The target is an anti-sigma factor antagonist from Bacteroidota.

Target sequence: MLKTKTIHDIIIVSFDNVNRFNALIAEPVKEQMKSYFAKANSKLILNLEGIEFVDSTGFGVFLSIMKTANNNYGYFKICNISTEVMELFKLLQLHNVFEIYNTLEDCIKSFGSS

Starting minibinder sequence: QRPYTMKQLRDIFKSTFQAHAHKLSGVEKEFAEVILAHLNRVAENGADEDEKDFFYLFTMRFIRALLQ

The predicted pose of the binder on its target:
């Protein structure tokens, strides 16, 4: 379901066998992802590849993770948002709130340019 | 700061959704139906403050988008 890997100092979280990020899975994912920010300056990418729908609980989780990152001087970025899920981001005016990249590669590169 | 009660928000959202549903994509309609189901549950029962704050924000932003 949830897959995690690290490239250099960047933690990358993705999903396997899950195409809807909703209330059924959102709470455990929230707690796990927030835990990565226990250390200051942590870098986390949420890769939404394969996710076709996010409900209101799911967006609340994304905001909670971002709040935790900001409070602990961490970085939370999102990539691979499908066309339909991006419609929901735009509807909620969240596309300008989160740092979003088209691809994982672009998102990783965003950390490389200091 | 929530200018509307949860019951008022539900009524506003429901009427706004009904008036503008023809303009929504399938995914937007599904999202709106999930919001409305949640509003009905919260309006009849209490919810914790964090859940209410984010949900209220999303609902208000959806209403604003529908009225644009």
């Amino acid at each position: 379901m949830l897959k995690t890997k690290t490239i250099h100092d960047i933690i990358i979280v993705s999903f396997d066998n899950v195409n809807r990020f909703n209330a059924l899975i959102a709470e455990p994912v929230k707690e796990q992802m927030k835990s990565y920010f226990a250390k200051a300056n942590s870098k986390l990418i949420l890769n939404l590849e394969g996710i076709e729908f996010v409900d209101s609980t799911g967006f609340g989780v994304f905001l909670s993770i971002m709040k935790t990152a900001n409070n602990n001087y961490g970085y939370f970025k999102i990539c691979n948002i499908s066309t339909e899920v991006m419609e929901l981001f735009k509807l909620l005016q969240l596309h300008n709130v989160f740092e979003i990249y088209n691809t994982l590669e672009d998102c990783i590169k965003s950390f490389g340019s200091s | 700061q929530r200018p509307y009660t949860m019951k008022q928000l539900r009524d506003i959202f429901k009427s706004t959704f009904q008036a503008h549903a023809h303009k929504l994509s399938g995914v937007e309609k599904e999202f709106a139906e999930v919001i409305l189901a949640h509003l009905n549950r919260v309006a009849e029962n209490g919810a914790d403050e964090d859940e209410k704050d984010f949900f209220y924000l999303f609902t208000m932003r959806f209403i604003r988008a529908l009225l644009q």

All structures and binding outcomes described here are computed, not measured.

The first step is L57F, in the binder's third helix, where L57 has no lasting contact with the target. Assuming the binder acquires L57F, the complex is predicted to be about as stable as before. The ring reaches target L94 and binder A65 meets target L91, but binder F54 leaves target L63, so the changes may cancel. The starting design remains the incumbent.

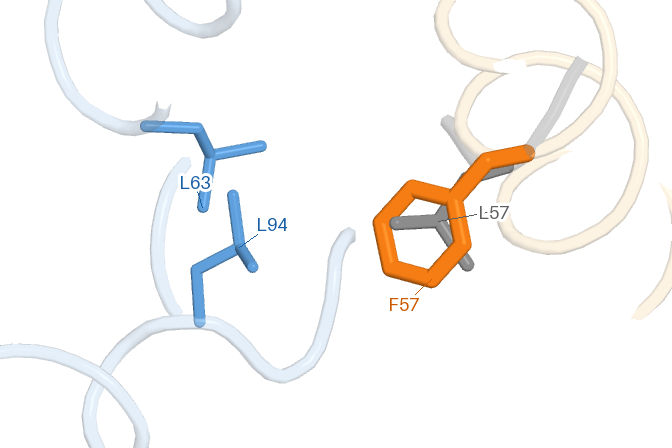
L57F beside target L63 and L94, with the old side chain gray, the new one orange and target residues blue. Throughout, dashed lines are the polar contacts of just the one model drawn; the text goes by what most predictions agree on, which may be fewer bonds.

R61Q replaces a third-helix arginine that lies against target L92 and hydrogen-bonds to its backbone. Think of it as neutral for predicted binding. Glutamine keeps the contact without the bond, while binder A65 gains target L91. The bond alone seems dispensable, and the incumbent stays.

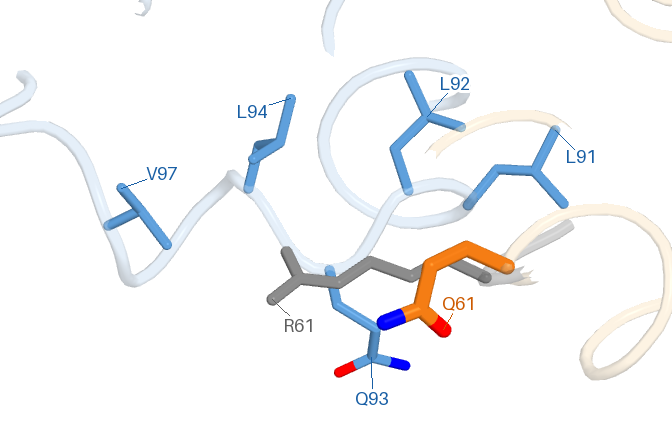
R61Q with target L91, L92, Q93 and L94.

V27Y alters a second-helix valine that touches target F53, E84 and L88. The variant shows a loss in predicted affinity and is set aside. It cannot be placed reliably on the target, so crowding by the larger ring is only a conjecture.

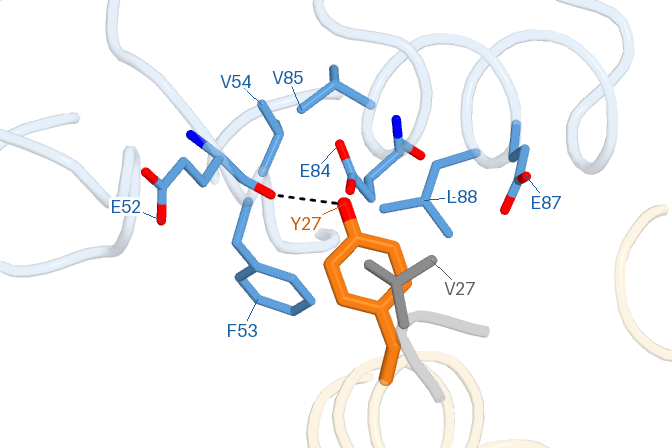
V27Y with target F53, E84, E87 and L88.

R61E reverses the charge of the arginine bonded to target L92. On this modelling, it is a loss for binding, and arginine stays. The resulting pose is uncertain, though a carboxylate would plausibly be a poor neighbor for a backbone carbonyl.

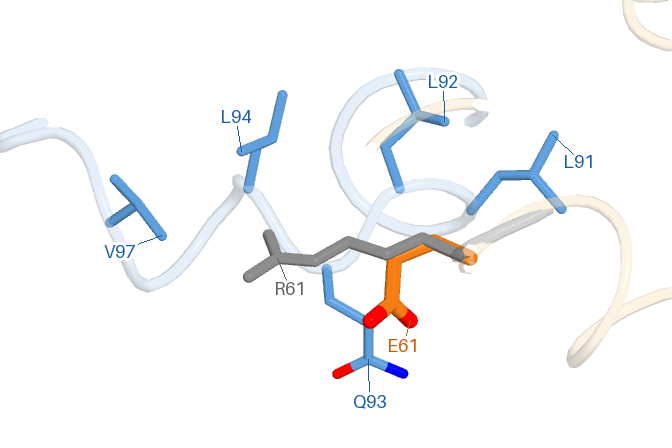
R61E with target L91, L92, Q93 and L94.

F55T removes a third-helix ring that rests on target S56. With this mutation, the complex is expected to be more stable. Threonine makes no persistent target contact, so the contacts do not explain the gain; perhaps a bulky nonpolar group is ill suited beside the serine. F55T enters the incumbent.

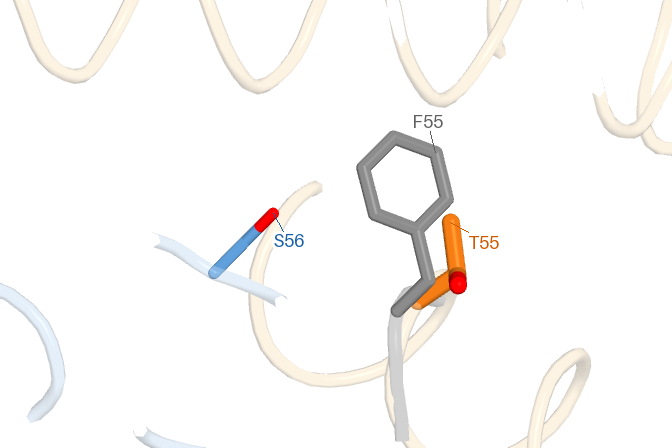
F55T beside target S56.

In R61M, the outgoing arginine touches target L92 and Q93 and bonds to the L92 backbone. Count this as a downgrade to predicted binding. Methionine retains both contacts and binder A65 meets target L91, but the bond disappears. Since glutamine loses it without penalty, reduced polarity may be the greater problem. Arginine is kept.

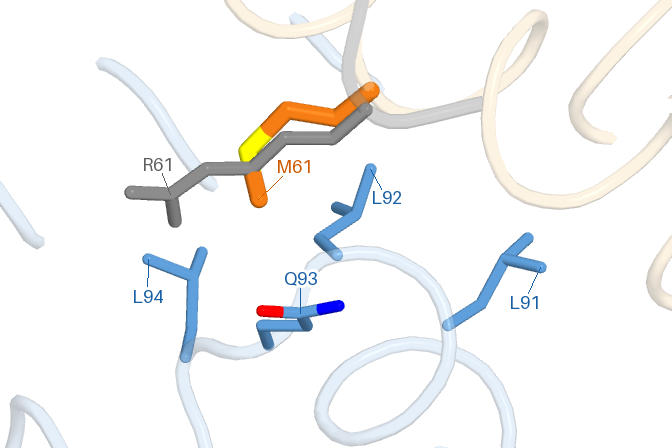
R61M near target L92 and Q93.

F54N exchanges a third-helix phenylalanine lying over target G60 and L63. Assessed against the target, the variant gains computed affinity and becomes the incumbent. Asparagine only grazes those residues, while binder V34 picks up target F53. A smaller side chain may let the binder settle differently in this background.

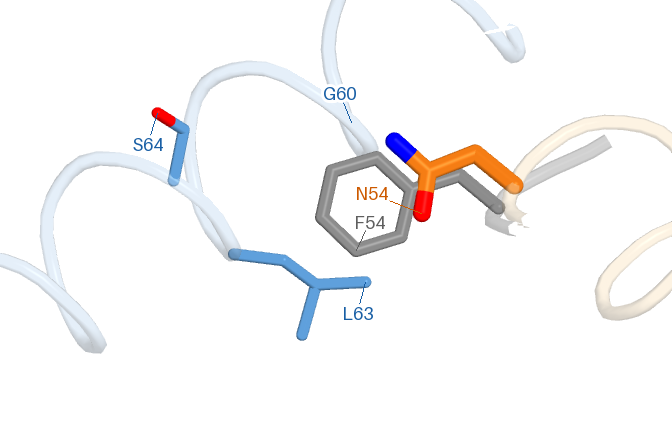
F54N with target G60, L63 and S64.

H38L changes a second-helix histidine in marginal contact with target S56 and T57. As modelled, it is a loss for binding and is not retained. Leucine merely brushes S56, and these hydroxyl-bearing target residues probably prefer a polar neighbor.

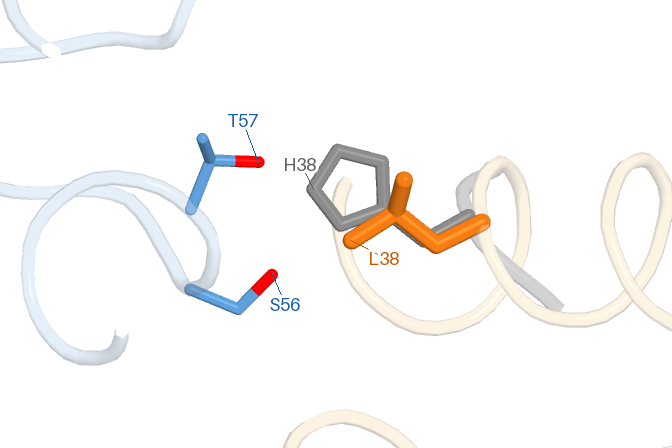
H38L beside target S56 and T57.

R61Y puts a ring in place of the arginine that touches and bonds to target L92. Should the binder acquire it, the predicted complex is far less stable. Tyrosine contacts target L92 and Q93 without the backbone bond. A rigid ring may fit poorly where flexible, polar arginine and glutamine are accommodated. The incumbent stands.

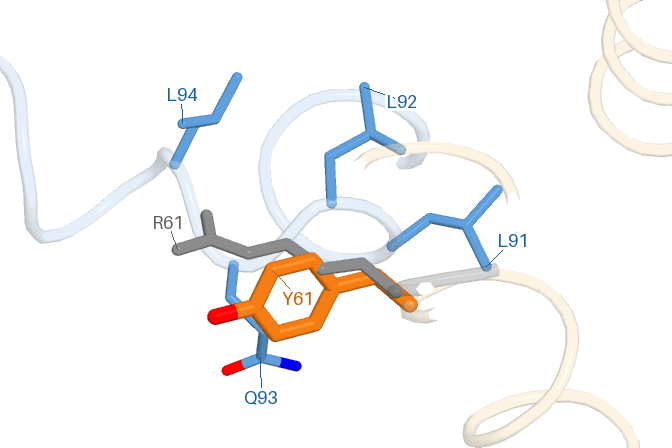
R61Y near target L92 and Q93.

F58L trims a third-helix residue set among target S56, F59, G60, L63 and L92. Think of it as an upgrade to predicted binding. Leucine keeps all but G60. Binder D50 gains a salt bridge to target K30 and a hydrogen bond to target S64; binder E28 meets target E87, while binder V27 leaves target E84. The smaller hydrophobe may allow better seating, and it is carried forward.

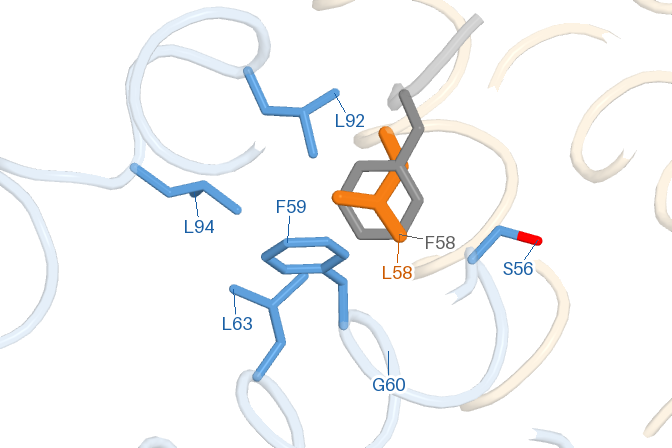
F58L among target S56, F59, L63 and L92.

V34D introduces an acid in the second helix, where valine touches target F53 and D55. The variant registers a gain in predicted affinity. Aspartate hydrogen-bonds to both the backbone and side chain of target S56, which binder I35 now touches too. These bonds apparently outweigh the like charge of target D55 and the loss of binder D50's bridge to target K30. V34D joins the incumbent.

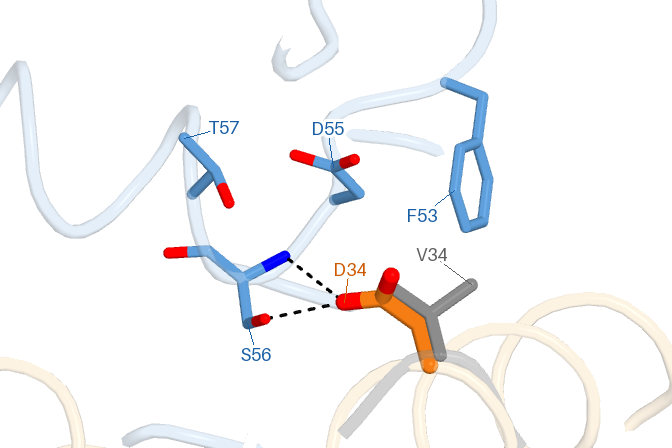
V34D with target F53, D55, S56 and T57.

F62V shrinks a third-helix residue resting against target L91. By the prediction, it is a non-event for binding. Valine scarcely reaches target L91 and L92, and binder R61 and A65 lose target L94 and L91, respectively. These contacts seem to contribute little, and the incumbent is unchanged.

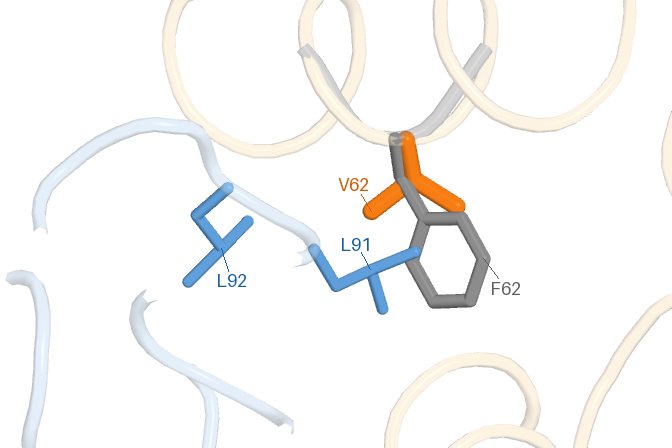
F62V beside target L91 and L92.

Y4F removes a hydroxyl from a binder loop residue with no sustained target contact. Given this mutation, the modelled complex is about as stable as before. Phenylalanine also stays clear of the target, which probably explains the indifference. Tyrosine remains.

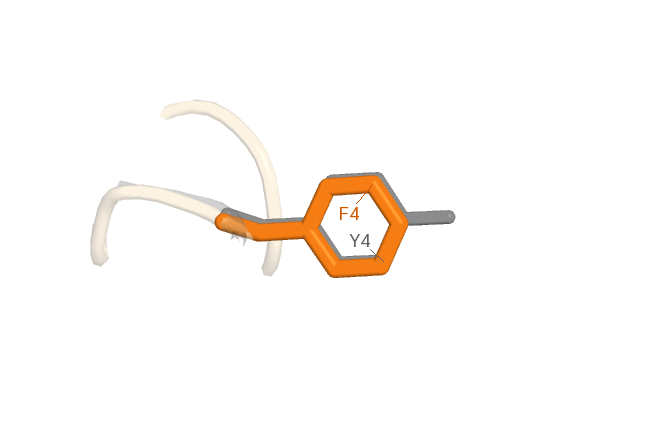
Y4F, with no target residue near enough to draw.

F31G strips the side chain from a second-helix residue surrounded by target F53, V54, D55, S56, F59, L88 and L92. Regard it as a severe downgrade to predicted binding. Glycine only skims target F53 and L88. Binder F62 gains target L92, but binder I35 and H38 lose their hold on the target's S56–T57 patch. The ring likely fills a largely hydrophobic pocket and steadies its neighbors, and it stays.

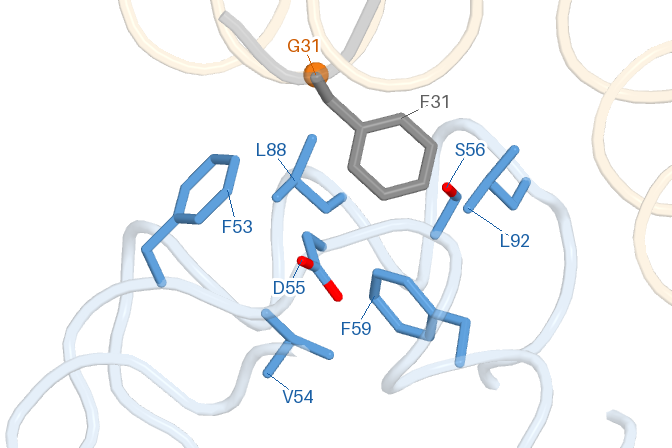
F31G amid target F53, S56, F59, L88 and L92.

E28L replaces a second-helix glutamate that touches target L91 and the like-charged E87. The variant shows essentially no change in computed affinity and is not adopted. Leucine keeps both contacts, and binder F62 gains target L92. Any relief of repulsion may be offset as binder S25 loses its bond to target E87 and binder V27 leaves target E87 and L88.

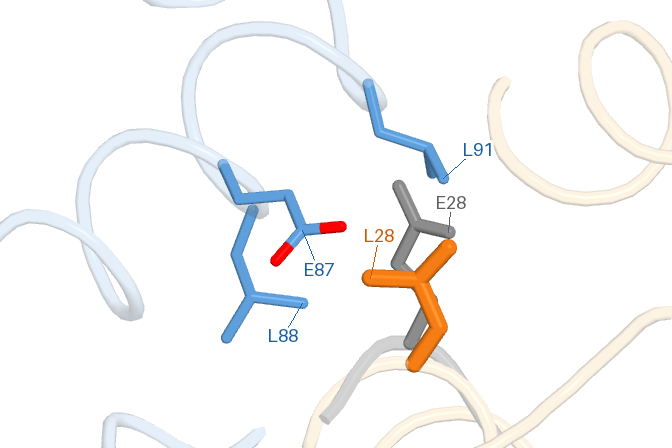
E28L with target E87, L88 and L91.

E28G removes the same side chain from beside target E87 and L91. In the model, this makes little difference to binding, and the incumbent holds. Glycine hardly meets the target and binder I35 leaves target S56, while binder F62 touches target L92 and binder R64 bonds to target Q93. Position 28 appears permissive.

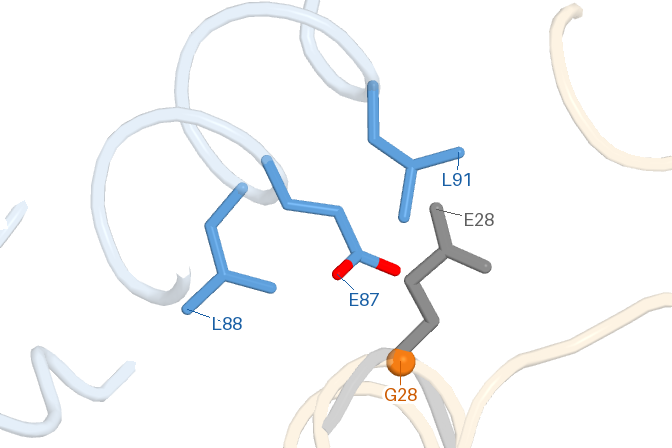
E28G with target E87, L88 and L91.

N54F restores a ring where asparagine now touches target G60 and L63 and hydrogen-bonds to the G60 backbone and to target S64. Assuming this exchange, the predicted complex is about equally stable. Phenylalanine contacts the same residues without hydrogen bonds, and binder D50 loses its bond to target S64. Packing may substitute for bonding, so asparagine's earlier advantage seems to depend on the surrounding sequence. Asparagine stays.

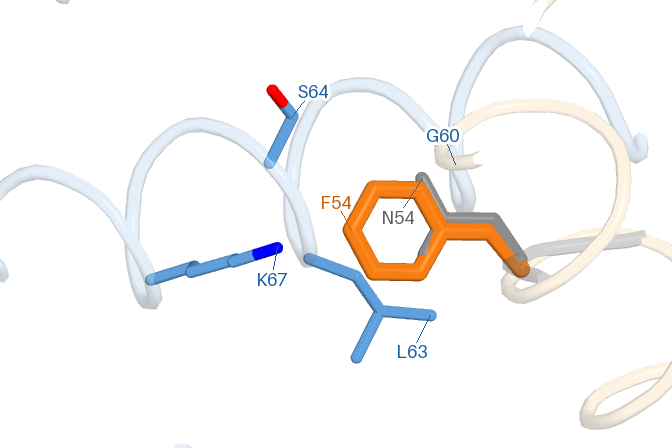
N54F with target G60, L63, S64 and K67.

The best design of the series carries V34D/F54N/F55T/F58L. It has a confidently modelled interface and is predicted to bind far better than the start.

Final sequence: QRPYTMKQLRDIFKSTFQAHAHKLSGVEKEFAEDILAHLNRVAENGADEDEKDNTYLLTMRFIRALLQ

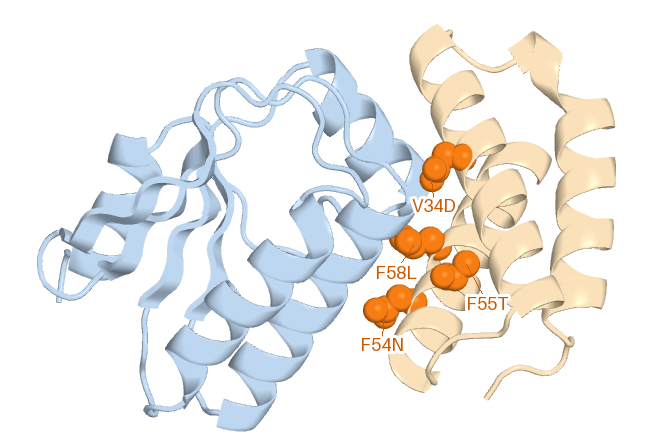
The final complex, with the target pale blue, the binder pale orange and the side chains of V34D/F54N/F55T/F58L as orange spheres.

The predictions favor a binder whose second and third helices cover the target's hydrophobic surface around F53, F59, L63, L88 and L92. Binder F31 appears to be the anchor, while leucine serves better than phenylalanine at 58. Beside this core, target S56 and T57 favor polar partners: aspartate at binder position 34, despite the nearby like charge, and histidine at 38, which hydrogen-bonds to S56 in the final complex. Threonine is preferred to phenylalanine at binder position 55, and asparagine at 54 matches or betters the ring, depending on context.

At binder position 61, facing the target's L92 backbone, the predictions favor a flexible polar side chain, arginine or glutamine, and disfavor glutamate, methionine and especially tyrosine. They also argue against tyrosine at 27, leucine at 38 and, strongly, an empty pocket at 31. Binder positions 4, 28, 57 and 62 tolerate the mutations tried, with no predicted benefit.